# Nanobody design against UPF0235 protein H0W35_04040

The target is UPF0235 protein H0W35_04040 from Actinomycetes bacterium, possibly a single domain of it.

Target sequence: MEGPSTRLRLRVSPGAPRSEIVGSHGEAWKVRVAAAPESGKANRAVADLLAATFEIPRARITIVNGKTSRDKTVVVEGLTSEVAGERLSVPAGAR

Starting nanobody (numbered sequentially along the chain): EVQLLESGGGLVQPGGSLRLSCAASGRTSSIFSMGWFRQAPGKGREFVATIFWRSGSTYYGDSVKGRFTISRDNSKNTAYLQMNSLRAEDTAVYYCAALDLKLTGNEVQPEPIYWGQGTQVTVSS

Computed backbone of the complex, before any changes:
């Protein structure tokens, strides 16, 4: 696929009342998701959260490592790392 | 490390204006964004505004859109918050925040937020 891609490392906590990016966990973004702890449901919720955050289709978001782990690596197609960083830094209500 | 020096708070009547300033010093070459949060007594910290250093893009909390304007002067490493049409509910301690988000290759990583000590804004007749 043409265009930029951005890599993110995540630390994911399932079972939250709502999905949100909540800060940092070391070099990873700390993420809570409103999904059952089952890895397939958590992975879907992560992709949905990031798609909403970046305003892109979920299909552009791929978990490339850690599908059964709380520590996940995600590639986002269609965004530079600078634009992704801006989106990650703004609360959802302000976008 | 980044140090933030805040100024411009005070007491003002409803409908009045104030301008807050936040000057960054130290390792300022990596600043990604600067902005303000506020905290009223007994409430959580609320997002007010942010400005991204390279792009100049601005974002505002819903409660202040149309009344507050954030701007920057890159040569002084300083952000400004112009607060107009102030209301009693704007009364809070305003905290400047700076973010130096890490961008390496195609990866973006979080970094700690640097906070100012806060400045009191009181809107009262």
């Amino acid at each position: 696929m043409e265009g930029p891609s951005t890599r993110l490392r995540l630390r994911v906590s399932p079972g939250a009342p709502r999905s949100e990016i909540v800060g940092s966990h070391g070099e990873a973004w700390k993420v809570r998701v409103a999904a059952a702890p089952e890895s397939g449901k958590a992975n879907r919720a992560v992709a949905d959260l990031l798609a909403a955050t970046f305003e892109i289709p979920r299909a552009r978001i791929t978990i490339v490592n850690g599908k059964t782990s709380r520590d996940k690596t995600v590639v986002v197609e269609g965004l530079t790392s600078e634009v992704a960083g801006e989106r990650l830094s703004v609360p959802a209500g302000a976008r | 490390e980044v140090q933030l020096l805040e100024s411009g708070g005070g007491l003002v009547q409803p409908g009045g204006s104030l301008r807050l300033s936040c000057a960054a010093s130290g390792r300022t070459s990596s600043i990604f964004s600067m902005g303000w949060f506020r905290q009223a007594p007994g409430k959580g910290r609320e997002f007010v505004a942010t400005i991204f250093w390279r792009s100049g893009s601005t974002y505002y909390g819903d409660s202040v859109k149309g009344r507050f304007t954030i701007s920057r002067d890159n040569s002084k490493n300083t952000a400004y918050l112009q607060m107009n049409s102030l209301r009693a509910e704007d009364t809070a301690v305003y905290y400047c925040a700076a973010l130096d988000l890490k961008l390496t290759g195609n990866e973006v990583q979080p970094e700690p937020i640097y906070w100012g000590q806060g400045t009191q804004v009181t809107v009262s007749s």

All structures and binding outcomes here are computed, and none comes from an experiment.

## 1. Phe32→Lys + Pro110→Lys

Computed binding goes down sharply. Phe32, in CDR1, lies against the target's helix at Gly85 and Glu86, whereas lysine finds no lasting contact. In CDR3, Pro110 rests on the target's Ser24, Glu27, Ala28 and Trp29; Lys110 keeps only Trp29 and adds Gly23. Flexible, charged side chains seem poor substitutes for these rings, though either replacement could dominate.

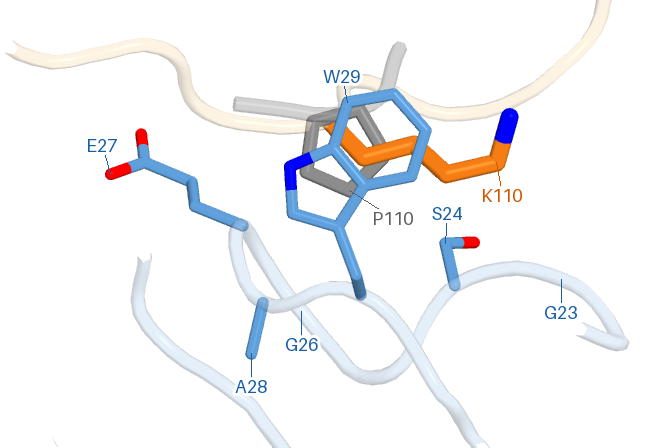
Pro110→Lys near target Ser24, Glu27, Ala28 and Trp29, with the old side chain gray, the new one orange and target residues blue. Throughout, dashed lines are the polar contacts of just the one model drawn; a bond that most other predictions lack is treated as absent in the text.

## 2. Phe52→Tyr

This replacement brings a large drop in computed binding. Phe52, in CDR2, sits against the target's Glu86, Ser89 and Val90. Tyrosine still meets Glu86 and Val90, and hydrogen-bonds to Ser89 and the Glu86 backbone. These bonds apparently fail to repay the cost of fitting a hydroxyl into a close-packed site.

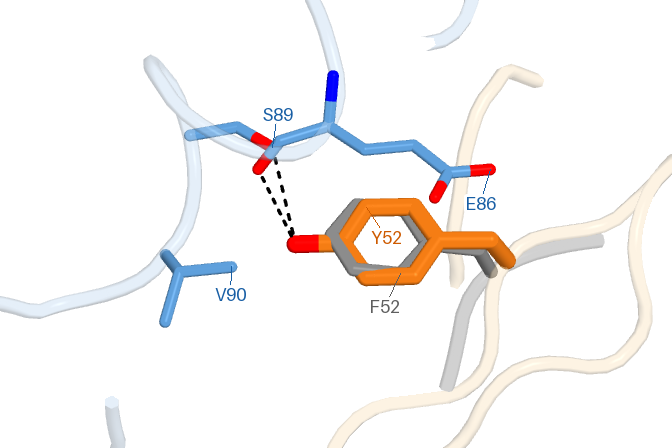
Phe52→Tyr with target Glu86, Ser89 and Val90.

## 3. Pro110→Phe

Computed binding falls far below that of the starting design. Phenylalanine retains the target's Ser24 and Trp29 but loses Glu27 and Ala28, and the binder's Arg54 loses its salt bridge to target Glu82. That distant change suggests the larger ring shifts the whole nanobody.

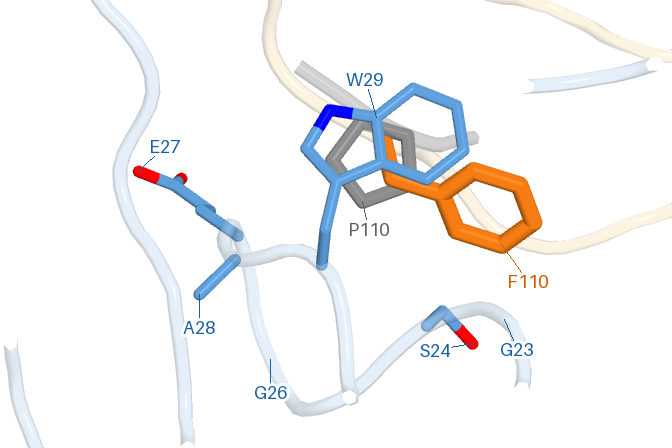
Pro110→Phe with target Ser24, Glu27, Ala28 and Trp29.

## 4. Asn106→Asp

Computed binding stays about the same. This CDR3 residue makes a backbone-to-backbone hydrogen bond with Arg7 on a target strand. Aspartate preserves it and adds a salt bridge to Arg7, which may gain little because water competes for both charges. The starting design remains the best so far.

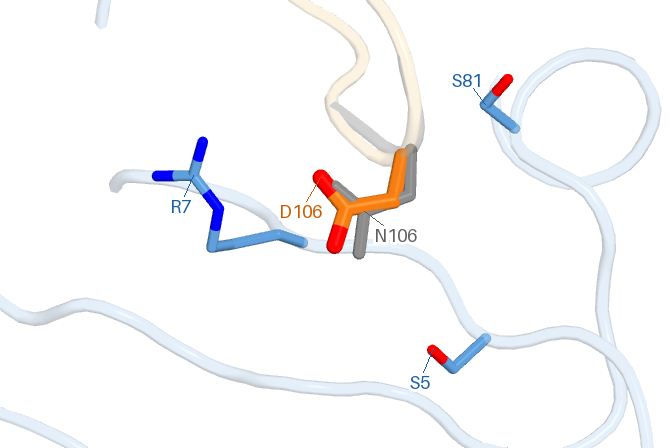
Asn106→Asp with target Ser5, Arg7 and Ser81.

## 5. Leu99→Thr

There is little change in computed binding. Leu99, in CDR3, only grazes the target's Ser89, and the shorter threonine makes no persistent contact. So marginal a contact appears dispensable, and the leucine stays.

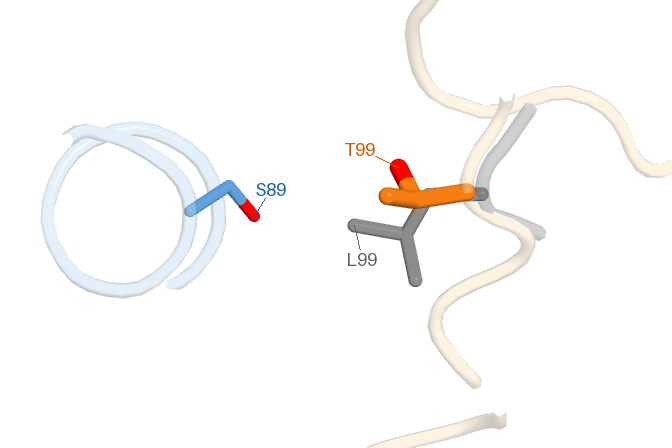
Leu99→Thr with target Ser89.

## 6. Gly105→Lys

Computed binding goes up, making this mutant the best design so far. Gly105, in CDR3, just brushes the target's Ser81, and lysine likewise only skims Ser81 and Ser5. The neighboring binder residue Thr104, however, gains a backbone hydrogen bond to Ser81. Replacing a flexible glycine may settle the loop into a shape that allows this bond.

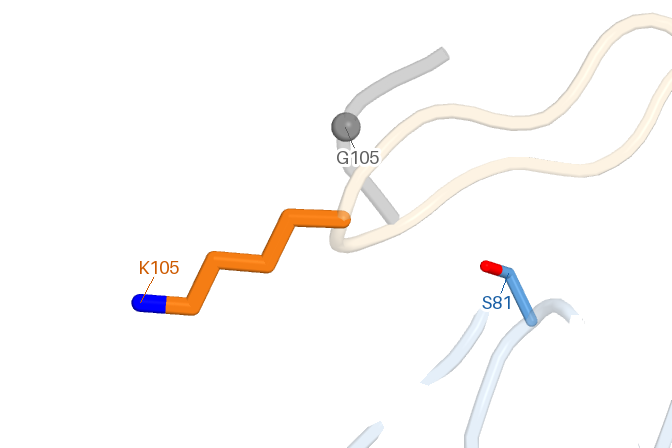
Gly105→Lys with target Ser81.

## 7. Leu101→Phe + Asn106→Met

Together these send computed binding steeply down. Leu101, in CDR3, nestles against the target's Trp29 and Gly85; phenylalanine keeps both and reaches Ser89. Met106 retains the backbone bond to target Arg7, and the binder's Lys102 gains a salt bridge to target Glu27. The contacts do not explain the loss, and neither replacement is isolated.

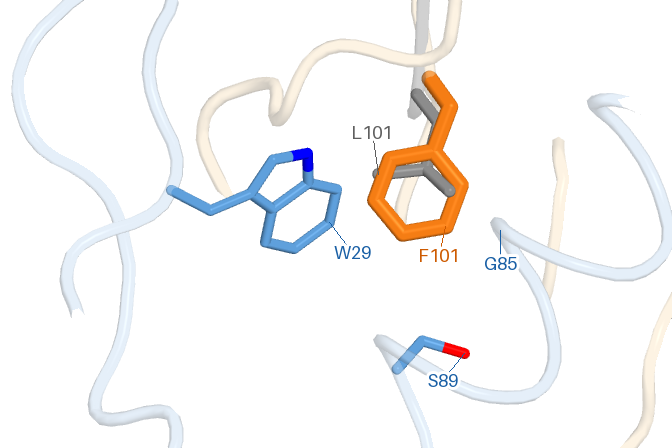
Leu101→Phe with target Trp29, Gly85 and Ser89.

## 8. Asp100→Leu + Ile113→Pro

Computed binding rises, and both replacements join Lys105 in the best design so far. Neither CDR3 position has a lasting target contact before or after, and the binder's Leu103 even loses touch with target Glu82. The contacts offer no explanation, though an effect on the loop's own shape or stiffness is plausible.

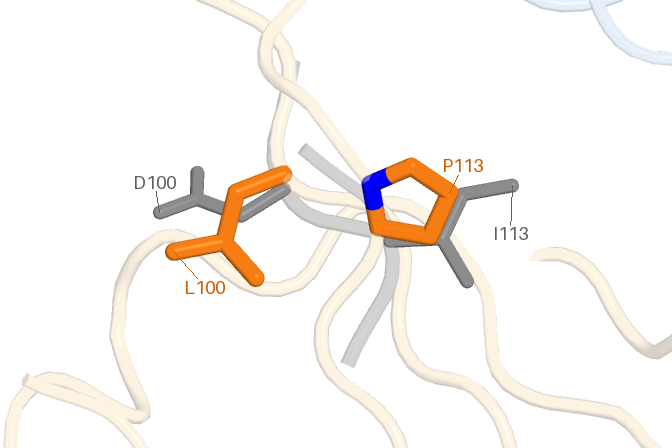
Asp100→Leu + Ile113→Pro, with no target residue close enough to be drawn.

## 9. Phe32→Ser + Val108→Phe

This mutant's computed binding goes down a long way. Ser32 loses the packing on the target's Gly85 and Glu86. In CDR3, Phe108 keeps valine's contact with Gly85 and backbone bond to Trp29, and leans on Trp29 and Ser81, but gives up the backbone bond to target Arg7. The binder's Thr104 also loses its bond to Ser81, while its Glu107 gains one there and stops packing on Arg7. Bulk at 108 may distort the loop, compounding the missing ring at 32.

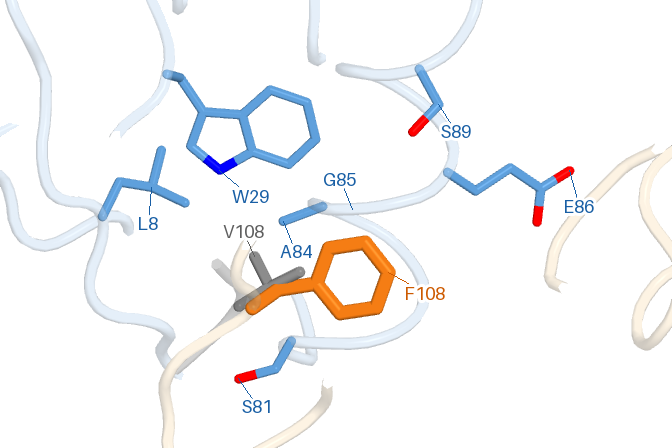
Val108→Phe with target Leu8, Trp29, Ser81, Gly85 and Ser89.

## 10. Phe32→Asp + Glu111→Asp

Computed binding goes down. Aspartate at 32 abandons the target's Gly85 and Glu86 and brings negative charge toward an acidic helix face. At 111, in CDR3, either acid merely brushes target Ser24. Position 32 is therefore the likelier cause, although the pair is not separated.

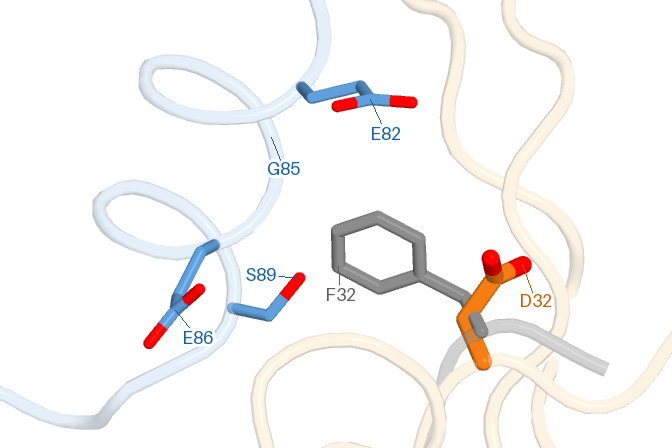
Phe32→Asp with target Glu82, Gly85, Glu86 and Ser89.

## 11. Ser57→Arg

Computed binding holds roughly level. Ser57, in CDR2, scarcely reaches the target's Glu86, while arginine forms a salt bridge with it. The cost of ordering and dehydrating a long charged side chain may cancel the attraction. The replacement is not kept.

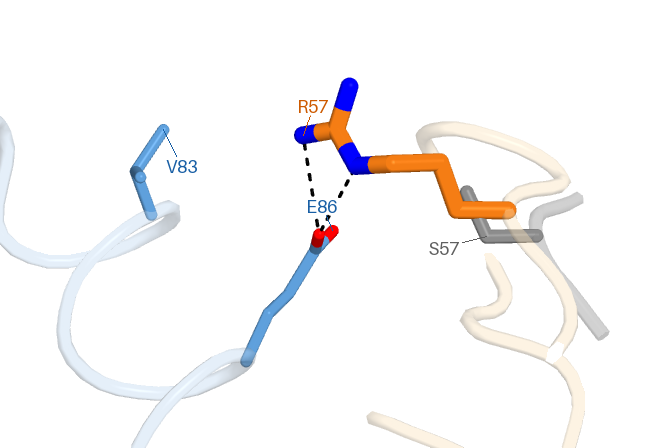
Ser57→Arg with target Val83 and Glu86.

## 12. Leu101→Asn + Lys105→Gln

The pair leaves computed binding essentially unchanged and is not carried forward. Asn101 trades packing on the target's Trp29 and Gly85 for a hydrogen bond to Ser89. The binder's Val108 gains contact with target Trp29 and Ala84, perhaps compensating. Gln105 skims target Ser5 and Ser81 as lysine does, suggesting that the positive charge is unnecessary.

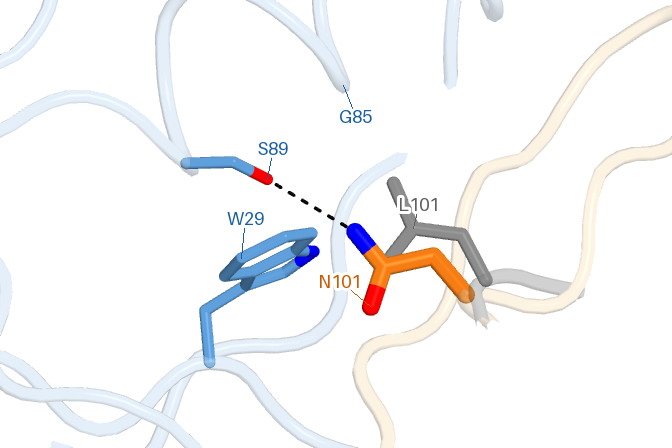
Leu101→Asn with target Trp29, Gly85 and Ser89.

## 13. Gln109→Leu + Pro110→Gly

The result is a fall in computed binding. In CDR3, Leu109 firms up glutamine's faint contacts with the target's Arg9 and Glu27. Gly110 makes a backbone bond to Glu27 but forfeits proline's packing on the patch around target Trp29, and the binder's Val108 leaves target Gly85. Losing proline's surface and rigidity may outweigh the gains.

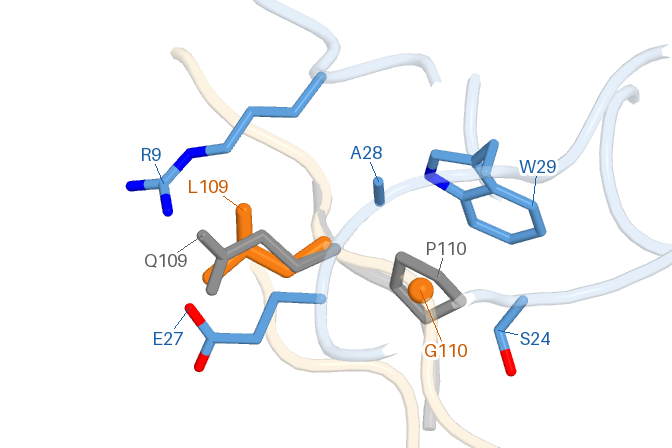
Gln109→Leu + Pro110→Gly with target Arg9, Ser24, Glu27, Ala28 and Trp29.

## 14. Ser55→Asn + Pro110→Phe

Computed binding drops heavily. Ser55, in CDR2, hydrogen-bonds to the target's Glu86, whereas asparagine only brushes Ser89, Val90 and Pro91. Phe110 meets target Gly23, Ser24, Glu27 and Trp29, with a backbone bond to Glu27, but loses Ala28. The nanobody appears to shift: its Phe32 moves from the target helix to Trp29, and its framework Phe47 leaves target Pro91. Since Pro110→Phe alone causes a large drop in mutant 3, the part played by Asn55 is uncertain.

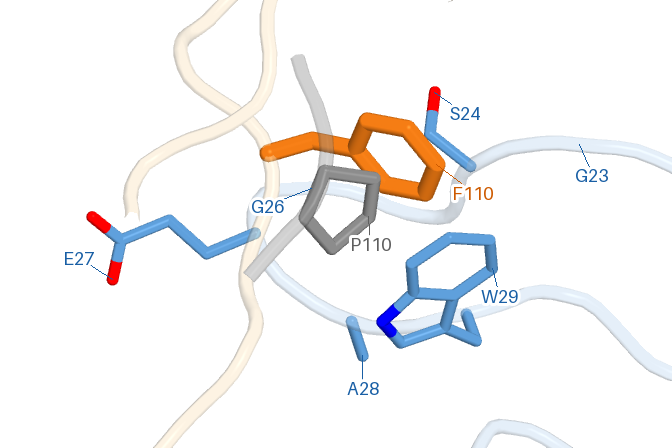
Pro110→Phe with target Gly23, Ser24, Glu27, Ala28 and Trp29.

## 15. Phe52→Leu + Pro112→Ala

Here computed binding goes down markedly. Leucine touches the same target residues as phenylalanine, Glu86, Ser89 and Val90, and position 112 in CDR3 still only grazes target Ser24. The binder's Ser33 and Thr50 even gain contacts with target Ser89 and Pro91, respectively. The contacts leave the loss unexplained; a poorer fit without the flat ring or a looser CDR3 could each contribute.

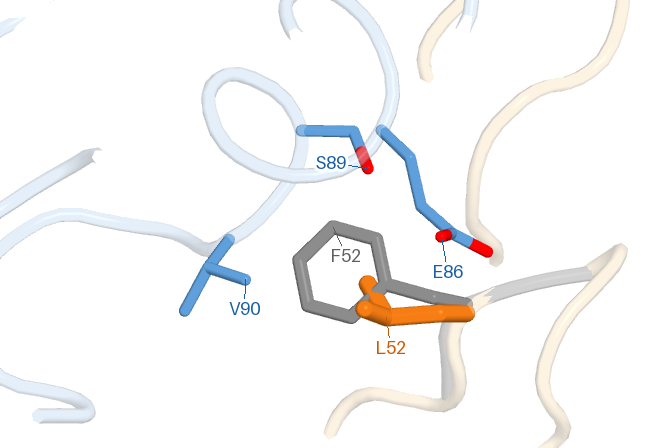
Phe52→Leu with target Glu86, Ser89 and Val90, the old binder overlaid on the new pose.

## 16. Phe32→Leu + Lys105→Pro

Computed binding declines. Leu32 makes only glancing contact with the target's Gly85 and Ser89, in place of phenylalanine's packing on Gly85 and Glu86. Pro105 skims target Ser5 and Ser81 just as lysine does. The clearer loss is at 32, suggesting that hydrophobicity alone cannot replace the broad ring.

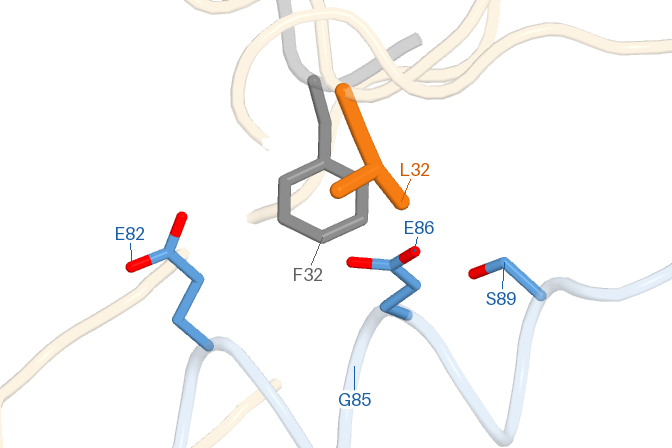
Phe32→Leu with target Glu82, Gly85, Glu86 and Ser89.

## 17. Pro110→Phe

Made on the current best design, this replacement again takes computed binding far down. Phe110 keeps the target's Trp29 but leaves Ser24, Glu27 and Ala28 for Gly85 and Ser89. The binder's Leu101 loses Trp29 and Gly85, and its Phe52 loses Ser89. The ring seems too large for proline's site and displaces other binder side chains.

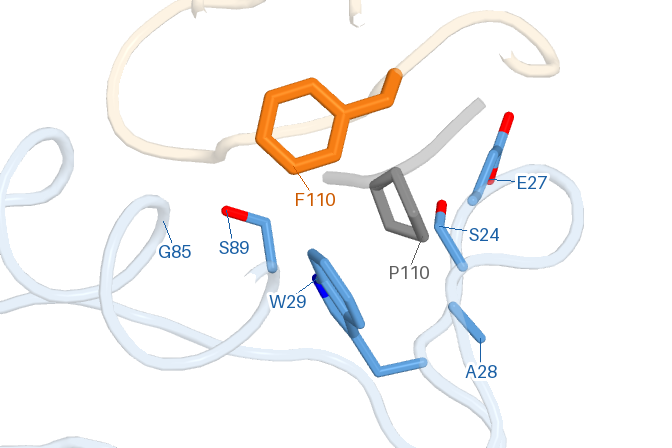
Pro110→Phe with target Ser24, Glu27, Ala28, Trp29, Gly85 and Ser89.

## 18. Phe32→Pro + Phe52→Leu

A large loss of computed binding follows. Pro32 meets the target's Glu86 and Ser89 but no longer Gly85, which the binder's Val108 also leaves. Leu52 keeps target Glu86 and Val90 but loses Ser89. New hydrogen bonds from the binder's Ser33 to Ser89 apparently cannot offset removing both aromatic rings.

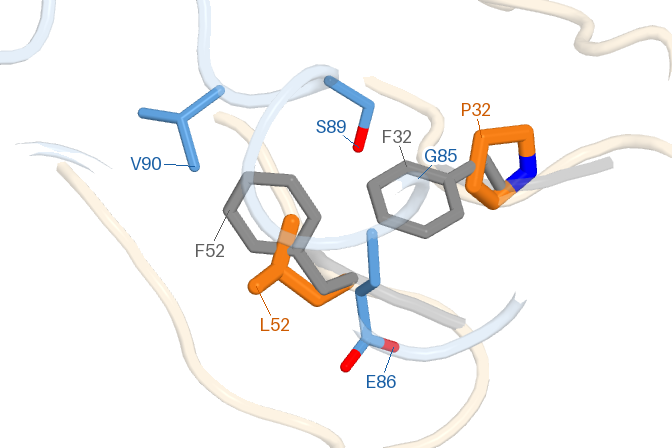
Phe32→Pro + Phe52→Leu with target Gly85, Glu86, Ser89 and Val90, the old binder overlaid on the new pose.

## 19. Trp53→Leu + Lys105→Pro

Computed binding goes up, and both replacements are kept. Position 53, in CDR2, has no lasting target contact with either side chain, and Pro105, like lysine, only skims the target's Ser5 and Ser81. The binder's Tyr59 gains a hydrogen bond to target Glu86. Small adjustments of the loops may be responsible, but neither replacement can be credited alone. The tolerance of Pro105 here points to Leu32 as the problem in mutant 16.

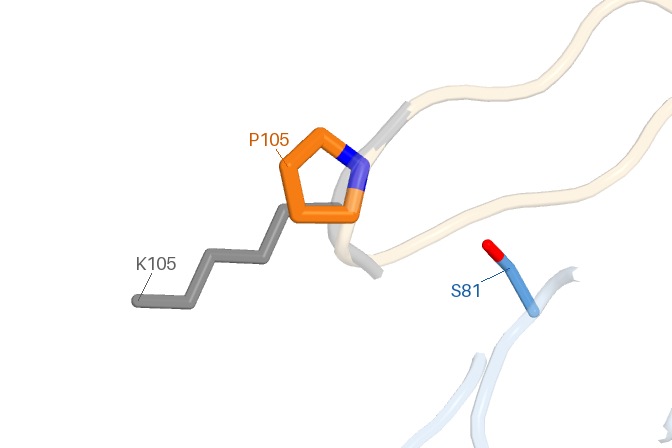
Lys105→Pro with target Ser81.

## The best design overall

Mutant 19 is the best design, carrying Trp53→Leu + Asp100→Leu + Gly105→Pro + Ile113→Pro relative to the start. Its computed binding is far higher, and its interface is predicted with confidence.

Final sequence: EVQLLESGGGLVQPGGSLRLSCAASGRTSSIFSMGWFRQAPGKGREFVATIFLRSGSTYYGDSVKGRFTISRDNSKNTAYLQMNSLRAEDTAVYYCAALLLKLTPNEVQPEPPYWGQGTQVTVSS

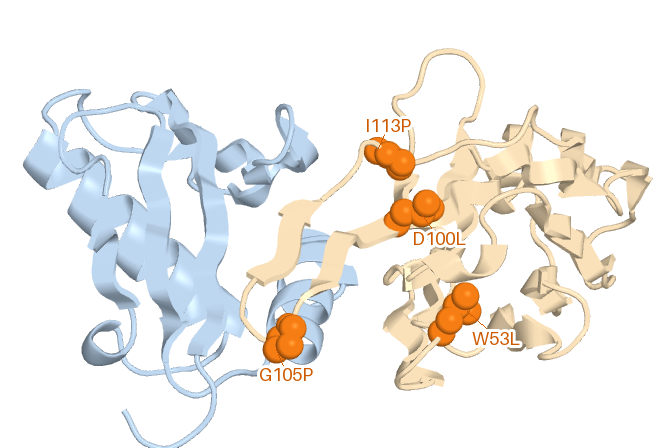
The whole final complex, with the target pale blue, the binder pale orange and side chains that differ from the start as orange spheres.

## What this target wants from a binder

Along the target's Ser81–Val90 stretch, the predictions favor flat, nonpolar rings: binder Phe32 over Gly85 and Glu86, and Phe52 against Glu86, Ser89 and Val90. Every mutant that changes either has lower computed binding, although only Phe52→Tyr is tested alone. Polar groups surround these rings, with the binder's Arg54 pairing with target Glu82 and its Ser55, Ser57 and Tyr59 hydrogen-bonding to Glu86. Framework Phe47 covers target Pro91 and Ala94.

Around the target's Trp29, the predictions favor compact side chains, above all proline at binder position 110. Val108 and Leu101 bridge Trp29 and Gly85, though a mutant with asparagine at 101 is tolerated. The binder's Asn106 bonds to target Arg7 through its backbone, while its Glu107 supplies an acid for Arg7 and Arg9.

The predictions argue against bulky aromatics at 110, and less certainly at 101 and 108, and they do not reward extra salt bridges from 57 or 106. The computed gains all come from positions with little or no target contact. This favors preserving the central contacts and tuning the loops that present them, for example by replacing the glycine at 105.